Our starting design is a nanobody of 113 residues, modelled against a 4Fe-4S dicluster domain-containing protein from a Candidatus Bathyarchaeota archaeon. The structures we will look at are computer models, and every effect on binding is predicted from them rather than measured.

Here is the target: MRITVDLNKCIGCGACELACSQKNDGAFRISKARIRVDKGPETILRDKKFAVYVCHQCENAPCILSCPQGALFKDSTTGIVKVDEDKCIGCSLCVQACPYNAIWIDALKGKAFKCQICDQVQPPCVNICPRNALSIGGGE

And here is the starting binder: DVQLQASGGGSVQAGGSLRLSCVASQNVENFPLLGWYRQVPGSQRERVALIVRELTIYAGSVEGRFTISRDNAKNSIYLQMNNLKPEDSAVYYCRAIDRNSYWGQGTQVTVSS

Predicted starting complex, target first:
């Protein structure tokens, strides 16, 4: 289960980034967002080719395998890949290992953070998208 | 201090194969991440293939055509590149990552149509 993106509907507005950072960090800042929209120069001018980075909730998660501290784990009930901030040392190995570029280090806390689907409780990125480009899907 | 020496690049026609090699000055088992990256002039280096412990990961554009492997006895990592396409032309860099990142010097791959 993951946040699924339909890039054909995305307009690159970034509302999902702001809604995510507000809910999960209390700040309207894209650097705190757990979903990120990359707006290359071409996307503004002609062909709206956006890249959207959000965790794929991998079955065999490279971020878990890379972590020397066991800070990345699958929740035994939901299967959601989560970060235990108490164990995380900020080494960035998970950032390098993620094939989807969807995990980051918080500059202030020095801890890894990523989308955890808001524990499946009303993810604001899905609700705010004006084009309905985001949904909770059966990814794996 | 880790030294990585990449080799095996060259020119090949589309559909051909090449095998890149990278020899490390230290035991490759010591690195949680080992990989190959490539760079076209004017672009950032992009990840091509990565070994994360026992898991291999590939860029979508090369999956099914490229195979990353390692030989711990020879302190080496390899990239077998099959069914090469002109868009695979780039300088290829091997990389070993622990808390630090170590790069090889690069080897040129040129694929002509």
């Amino acid at each position: 289960m993951r946040i699924t993106v339909d890039l054909n509907k995305c307009i690159g507005c970034g509302a999902c980034e702001l809604a995510c950072s507000q809910k999960n960090d209390g700040a309207f800042r894209i650097s705190k967002a757990r979903i990120r929209v990359d707006k290359g120069p071409e996307t503004i001018l002609r062909d709206k080719k956006f890249a959207v980075y959000v965790c794929h909730q991998c079955e065999n998660a490279p971020c878990i395998l890379s972590c020397p501290q066991g800070a990345l784990f699958k929740d035994s009930t939901t299967g959601i890949v989560k970060v235990d901030e108490d164990k995380c040392i900020g080494c960035s190995l998970c950032v390098q290992a993620c094939p989807y570029n969807a995990i980051w280090i918080d500059a202030l806390k020095g801890k890894a953070f990523k989308c955890q689907i808001c524990d499946q409780v009303q993810p604001p990125c899905v609700n705010i998208c004006p084009r309905n480009a985001l949904s909770i899907g059966g990814g794996e | 201090d880790v030294q990585l020496q990449a080799s095996g690049g060259g020119s090949v026609q589309a559909g051909g194969s090449l095998r890149l090699s990278c020899v490390a000055s230290q035991n490759v088992e010591n690195f949680p991440l080992l990989g190959w990256y490539r760079q076209v002039p004017g672009s950032q280096r992009e990840r091509v293939a990565l070994i994360v412990r026992e898991l291999t990961i590939y860029a979508g554009s090369v999956e099914g055509r490229f195979t990353i492997s390692r030989d711990n006895a020879k302190n080496s990592i390899y990239l077998q590149m099959n069914n090469l396409k002109p868009e695979d032309s780039a300088v290829y860099y091997c990389r070993a990552i622990d808390r630090n990142s170590y790069w090889g010097q690069g080897t040129q791959v040129t694929v002509s149509s």

We number each chain sequentially, without an antibody numbering scheme. The binder sits on a largely nonpolar, helical patch. From its CDR2, Val52, Arg53, Leu55 and Ile57 together cover the target's Pro62, Leu65, Ser66 and Pro99, while Leu50 rests on target Ala97. Leu33 in CDR1 and Ile97 in CDR3 both meet target Leu93, with Ile97 also reaching target Gln96. Binder Arg95 hydrogen-bonds to that glutamine, and framework Arg47 bonds to the target backbone at Gln96, Cys98 and Pro99.

Each variant is built on, and compared with, the best design so far, which we call the template. All substitutions are in the binder.

## Variant 1

Leu33Phe/Ile97Tyr is predicted to bind much more weakly. Two aliphatic side chains that shared target Leu93 become aromatic, and the binder can no longer be placed reliably. The rings may crowd that spot, though we cannot separate their effects.

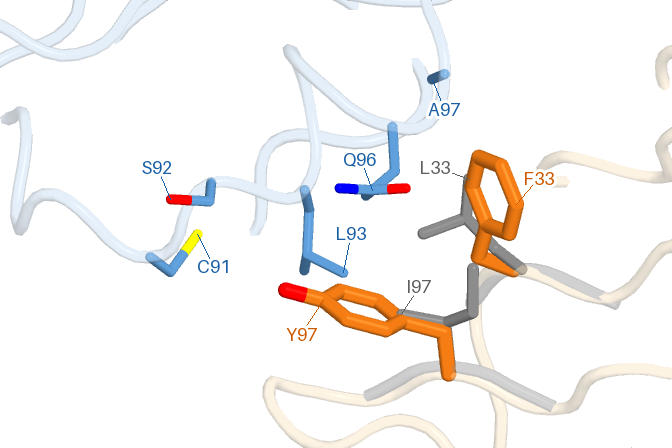
Leu33Phe/Ile97Tyr is laid onto the template's pose, with old side chains in gray, new ones in orange, and target residues, including Leu93 and Gln96, in blue. Each close-up shows one of several predicted models, with close polar atoms joined by dashes; the text goes by what most predictions agree on, which may be fewer bonds.

## Variant 2

Leu55Val/Arg99Tyr gives a large predicted loss. In the template, Leu55 lies against target Pro62 and Leu65, while Arg99 only grazes target Ile89. Valine may be too short to replace the leucine, but there is no dependable pose in which to check.

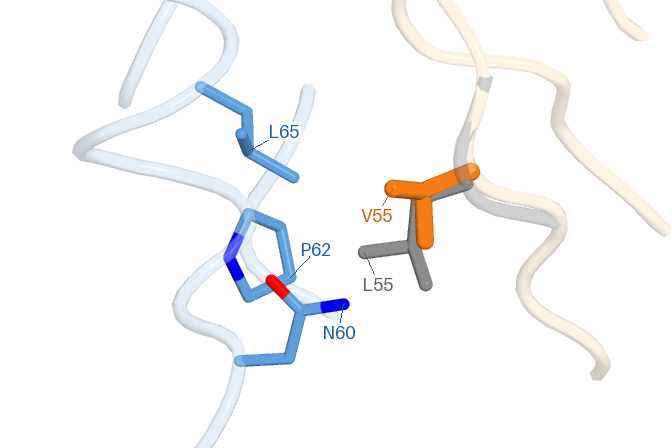
Leu55Val is overlaid on the template's pose beside target Pro62 and Leu65.

## Variant 3

With Leu55His/Ile97Leu, predicted binding is much weaker. A polar ring replaces the leucine on target Pro62 and Leu65, and the side chain on target Leu93 and Gln96 changes its branching. Either could spoil the fit, and the model settles on no convincing arrangement.

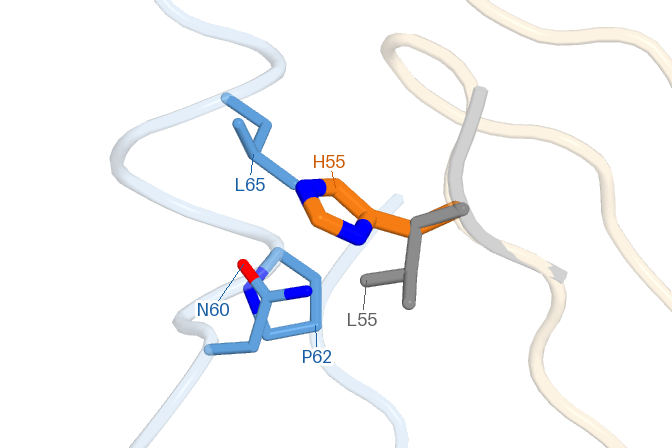
Leu55His is placed on the template's pose near target Asn60, Pro62 and Leu65.

## Variant 4

Leu33Ile/Arg53Tyr is predicted to be very harmful. The original residues press against target Leu93 and Leu65, respectively, and the variant has no trustworthy pose. Isoleucine branches closer to the backbone than leucine, and tyrosine is stiffer than arginine, so shape is a plausible cause.

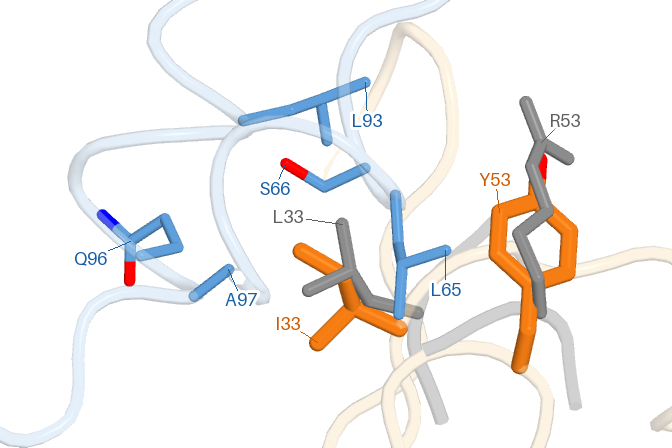
Leu33Ile/Arg53Tyr appears with target Leu65, Ser66 and Leu93.

## Variant 5

Leu55His/Ile97Gly brings a predicted loss, so the starting design remains our template. His55 keeps the contact with target Leu65 but loses target Pro62, and Gly97 only brushes target Leu93. Elsewhere, binder Pro32 gains contact with target Ser66, and binder Tyr37 both leans on and hydrogen-bonds to target Gln96.

Notice that this differs from variant 3 only at position 97, and its loss is milder. Alongside His55, at least, glycine does better there than leucine.

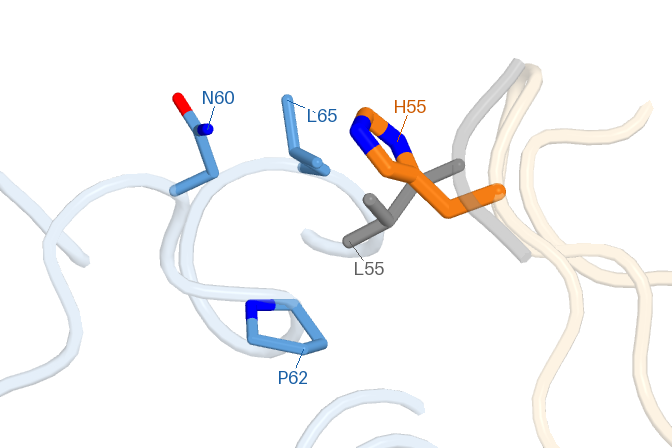
Leu55His is shown next to target Pro62 and Leu65.

## Variant 6

For Leu50Met/Ile57Arg, the predicted loss is large. The template has Leu50 on target Ala97, and Ile57 on target Pro62 and Pro99. A charged arginine seems a poor partner for those nonpolar rings, but the pose is uncertain and the methionine may contribute too.

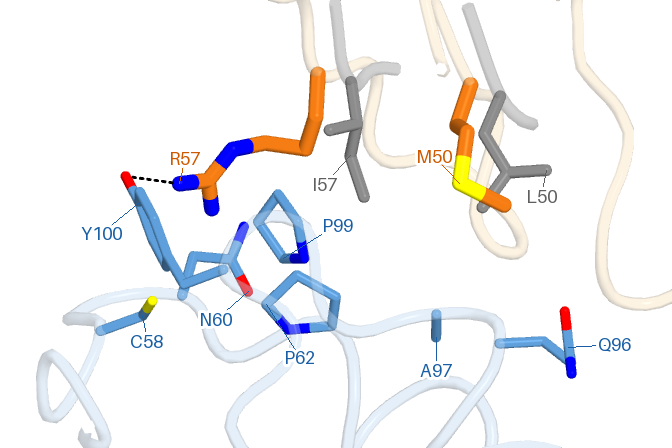
Leu50Met/Ile57Arg is seen with target Pro62, Ala97 and Pro99.

## Variant 7

Glu54Asp/Ile97Gly is predicted to bind more tightly, and it becomes the template. Position 54 has no lasting target contact before or after. Glycine gives up the isoleucine's packing on target Leu93 and Gln96, leaving only a light touch on the leucine. Binder Arg95 also loses its hydrogen bond to target Gln96, and binder Ile57 leaves target Pro99.

In exchange, binder Pro32 meets target Ser66, while target Gln96 gains a hydrogen bond from binder Tyr37 and packing from binder Arg47. The Pro32 and Tyr37 contacts also appear in variant 5, which suggests that removing the side chain at 97 lets the binder settle differently. Still, the gain belongs to the pair.

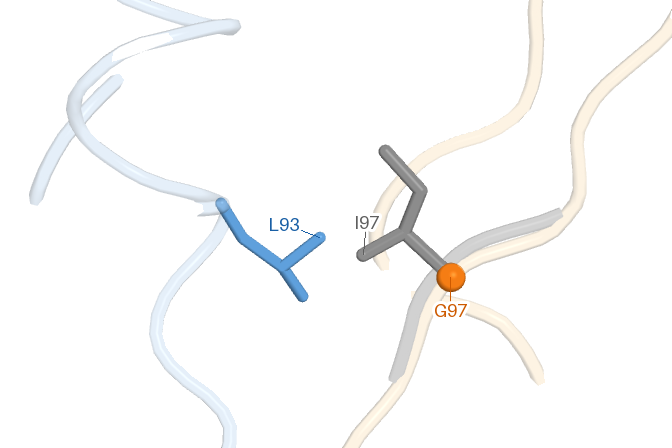
Ile97Gly is shown by target Leu93, with the old binder laid onto the new pose.

## Variant 8

Leu33Gln/Arg53Lys is predicted to bind far more weakly than this new template. There, Leu33 lies on target Leu93, and Arg53 both rests on target Leu65 and hydrogen-bonds to its backbone. No reliable pose emerges. Glutamine may be too polar for the first job, and lysine, despite keeping the charge, may lack the geometry for the second.

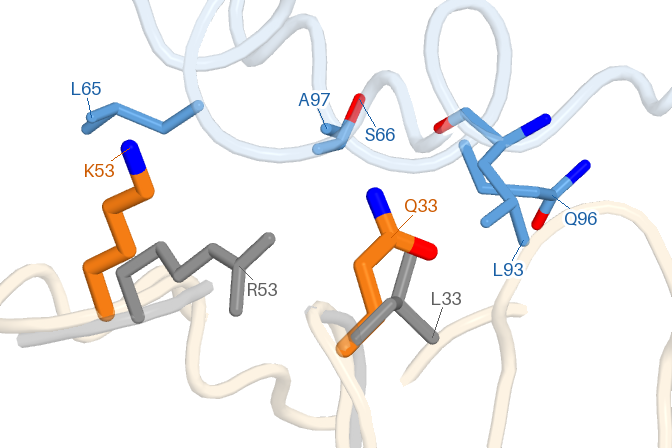
Leu33Gln/Arg53Lys is superimposed on the template's pose near target Leu65 and Leu93.

## Variant 9

Pro32Asp/Val52Phe produces a large predicted loss. Binder Pro32 sits on target Ser66, and binder Val52 nestles among the target's Pro62, Leu65, Ser66 and Ala97. A phenyl ring could overfill that space, while aspartate adds charge and removes proline's restraint on the loop. With no credible pose, both explanations remain guesses.

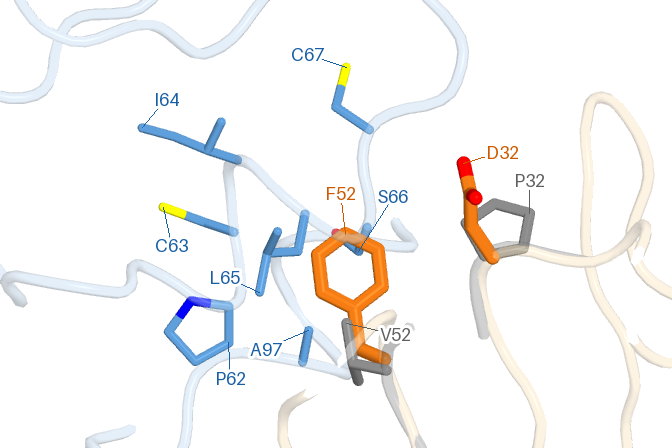
Pro32Asp/Val52Phe is laid onto the template's pose among target Pro62, Leu65, Ser66 and Ala97.

## Variant 10

Leu33Ala/Asp98Asn is predicted to be strongly harmful. Binder Asp98 only skims target Pro68, Cys91 and Leu93, whereas binder Leu33 packs against that last residue. The variant cannot be positioned with confidence, but cutting the leucine back to a methyl group looks like the likelier cause.

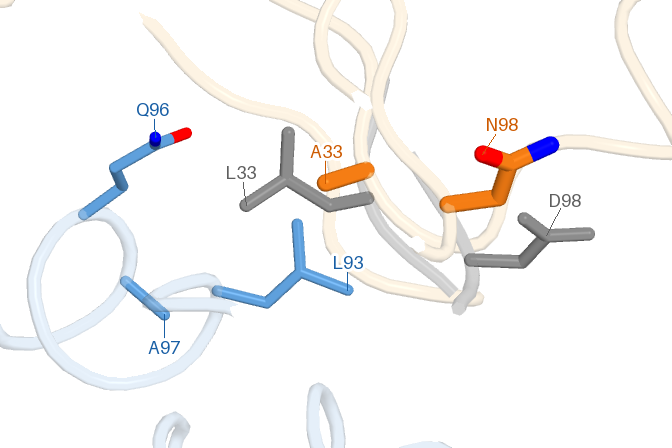
Leu33Ala/Asp98Asn appears beside target Leu93, Gln96 and Ala97.

## Variant 11

Leu55Phe/Asp98Thr is expected to bind much more weakly. Phe55 fails to keep the leucine's contacts with target Pro62 and Leu65, and binder Arg47 stops packing against target Gln96. Thr98 retains the same faint contacts as the aspartate. This points toward position 55, where being hydrophobic is apparently not enough.

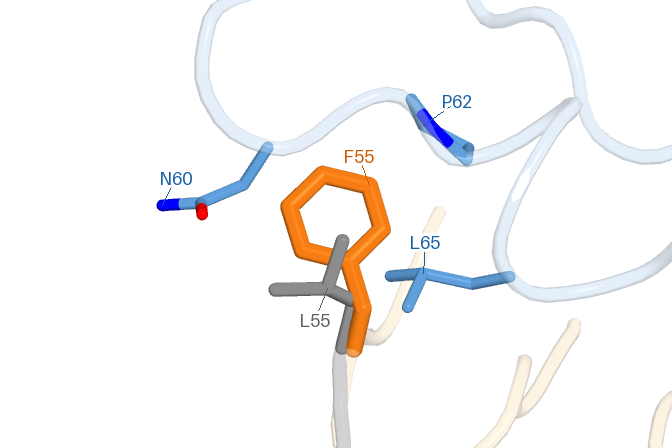
Leu55Phe is drawn with target Asn60, Pro62 and Leu65.

## Variant 12

From Leu50Ala/Ser101Thr we get a large predicted loss. Position 50 gives up its marginal contact with target Gln96 and Ala97, and position 101 its marginal contact with target Leu93. Target Gln96 loses packing from binder Arg47, but gains it from binder Leu33, along with a hydrogen bond from binder Arg95. Binder Ile57 also regains target Pro99. These mixed changes don't explain so large a loss.

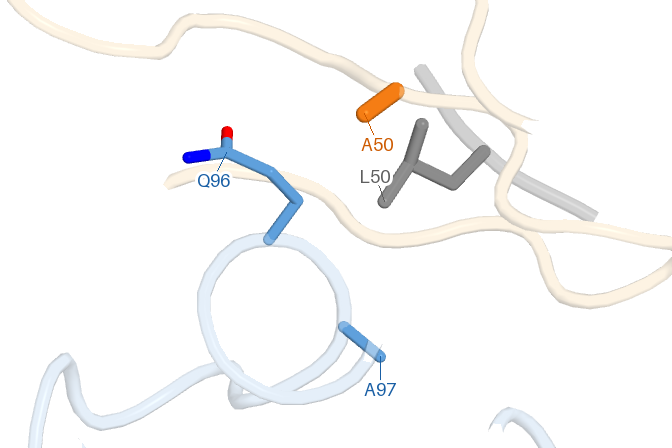
Leu50Ala is shown near target Gln96 and Ala97.

## Variant 13

Arg95Lys/Asp98Asn is predicted to be helpful, and we carry both substitutions forward. Arg95 grazes target Leu93 and Gln96, and lysine grazes only the latter. Asn98 keeps the aspartate's light contacts with target Pro68, Cys91 and Leu93. Removing a negative charge beside those residues might help, but the contacts themselves offer no explanation. The result does strengthen our suspicion of Leu33Ala in variant 10.

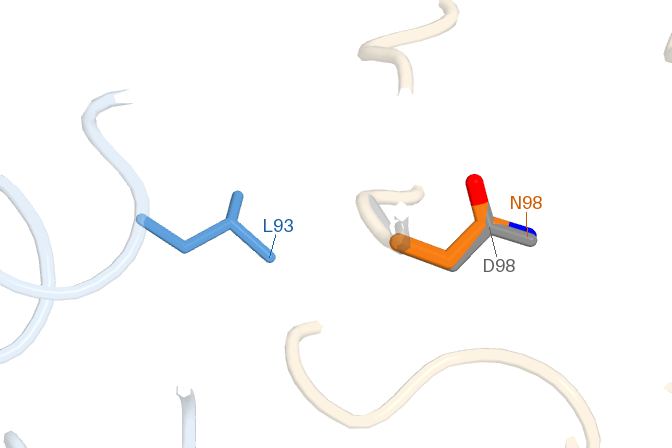
Asp98Asn is seen beside target Leu93.

## Variant 14

Arg53Tyr/Lys95Leu is predicted to bind much more weakly than the updated template. Tyrosine replaces the arginine that packs against target Leu65 and bonds to its backbone, and leucine removes a positive charge near target Gln96. As with the earlier substitutions at 53, no firm pose results, so the arginine may be hard to replace.

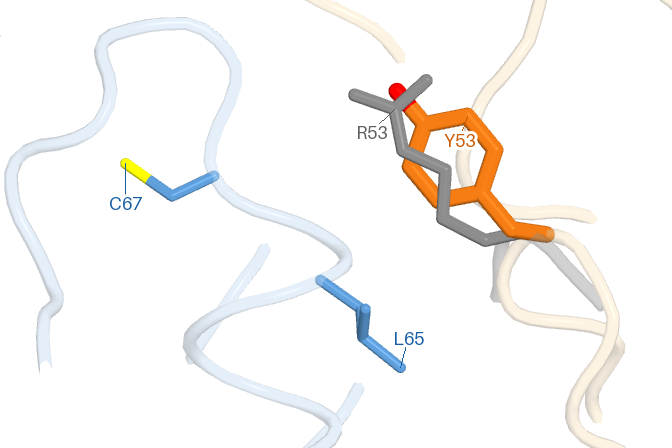
Arg53Tyr appears with target Leu65 and Cys67.

## Variant 15

Leu33Ile/Arg53Phe leads to a large predicted loss. The template's Leu33 now spans target Leu93 and Ala97, and a phenylalanine side chain cannot reproduce Arg53's hydrogen bond to target Leu65. The placement is unreliable, as in variant 4, and again either substitution could be responsible.

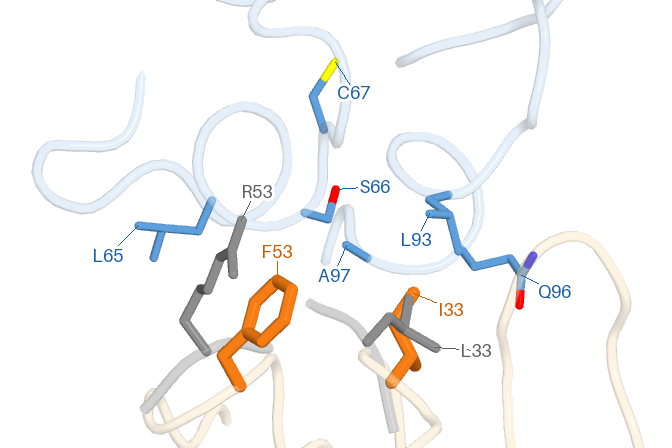
Leu33Ile/Arg53Phe is drawn with target Leu65, Leu93 and Ala97.

## Variant 16

Ile57Leu/Arg99Val yields a predicted gain and becomes the template. Leu57 keeps the contact with target Pro62. Val99 gives up the arginine's hydrogen bond to target Gln69, but holds on to target Ile89 and adds target Pro68. A compact nonpolar side chain plausibly suits that pair of loop residues, although a better fit at 57 could also contribute.

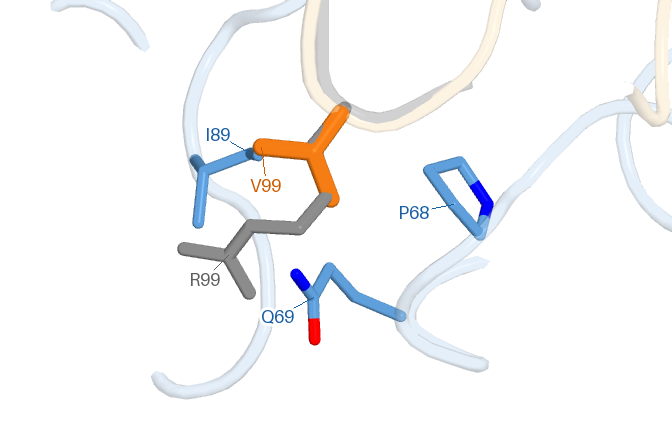
Arg99Val is shown among target Pro68, Gln69 and Ile89.

## Variant 17

Leu33Ile/Asn98Leu is predicted to be very harmful, and the template stays. It alters the leucine lying on target Leu93 and Ala97, along with an asparagine that only skirts target Pro68, Cys91 and Leu93. Every variant containing Leu33Ile lacks a dependable pose, which implicates that substitution without isolating it.

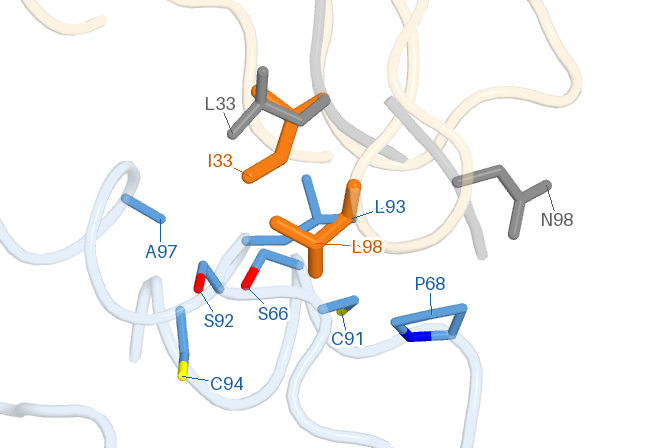
Leu33Ile/Asn98Leu is overlaid on the template's pose near target Pro68, Cys91, Leu93 and Ala97.

## The resulting design and what the target favors

The best design is variant 16, which carries Glu54Asp/Ile57Leu/Arg95Lys/Ile97Gly/Asp98Asn/Arg99Val. It is predicted to bind much more tightly than the starting design, and its interface is modelled with confidence.

Here is its sequence: DVQLQASGGGSVQAGGSLRLSCVASQNVENFPLLGWYRQVPGSQRERVALIVRDLTLYAGSVEGRFTISRDNAKNSIYLQMNNLKPEDSAVYYCKAGNVNSYWGQGTQVTVSS

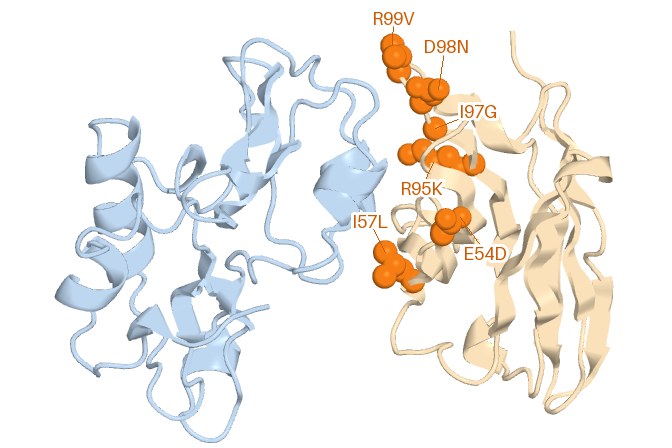
The whole complex has the target in pale blue and the binder in pale orange, with side chains that differ from the start as orange spheres.

So what does this target want? The predictions favor closely fitted aliphatic side chains on its helical patch: binder Leu33 on target Leu93 and Ala97, binder Val52 on target Leu65, Ser66 and Ala97, binder Leu55 on target Pro62 and Leu65, and binder Leu57 on target Pro62. Hydrogen bonds complete the interface. Binder Arg53 reaches the backbone of target Leu65, framework Tyr37 reaches target Gln96, and framework Arg47 reaches target Asn101 and the backbone of target Gln96 and Cys98.

Most of the room for predicted improvement lies in CDR3, where the favored combination is lysine at 95, glycine at 97, a neutral amide at 98 and a small hydrophobic side chain at 99.

Because the substitutions come in pairs, the warnings about single positions are inferences. With that caution, the predictions favor keeping the binder's Leu33, Arg53 and Leu55, where even conservative replacements accompany large losses, and, on thinner evidence, its Pro32, Leu50 and Val52. They argue against putting polar or charged groups into the nonpolar contacts, and against adding aromatic rings, since every variant that introduces one is predicted to bind more weakly.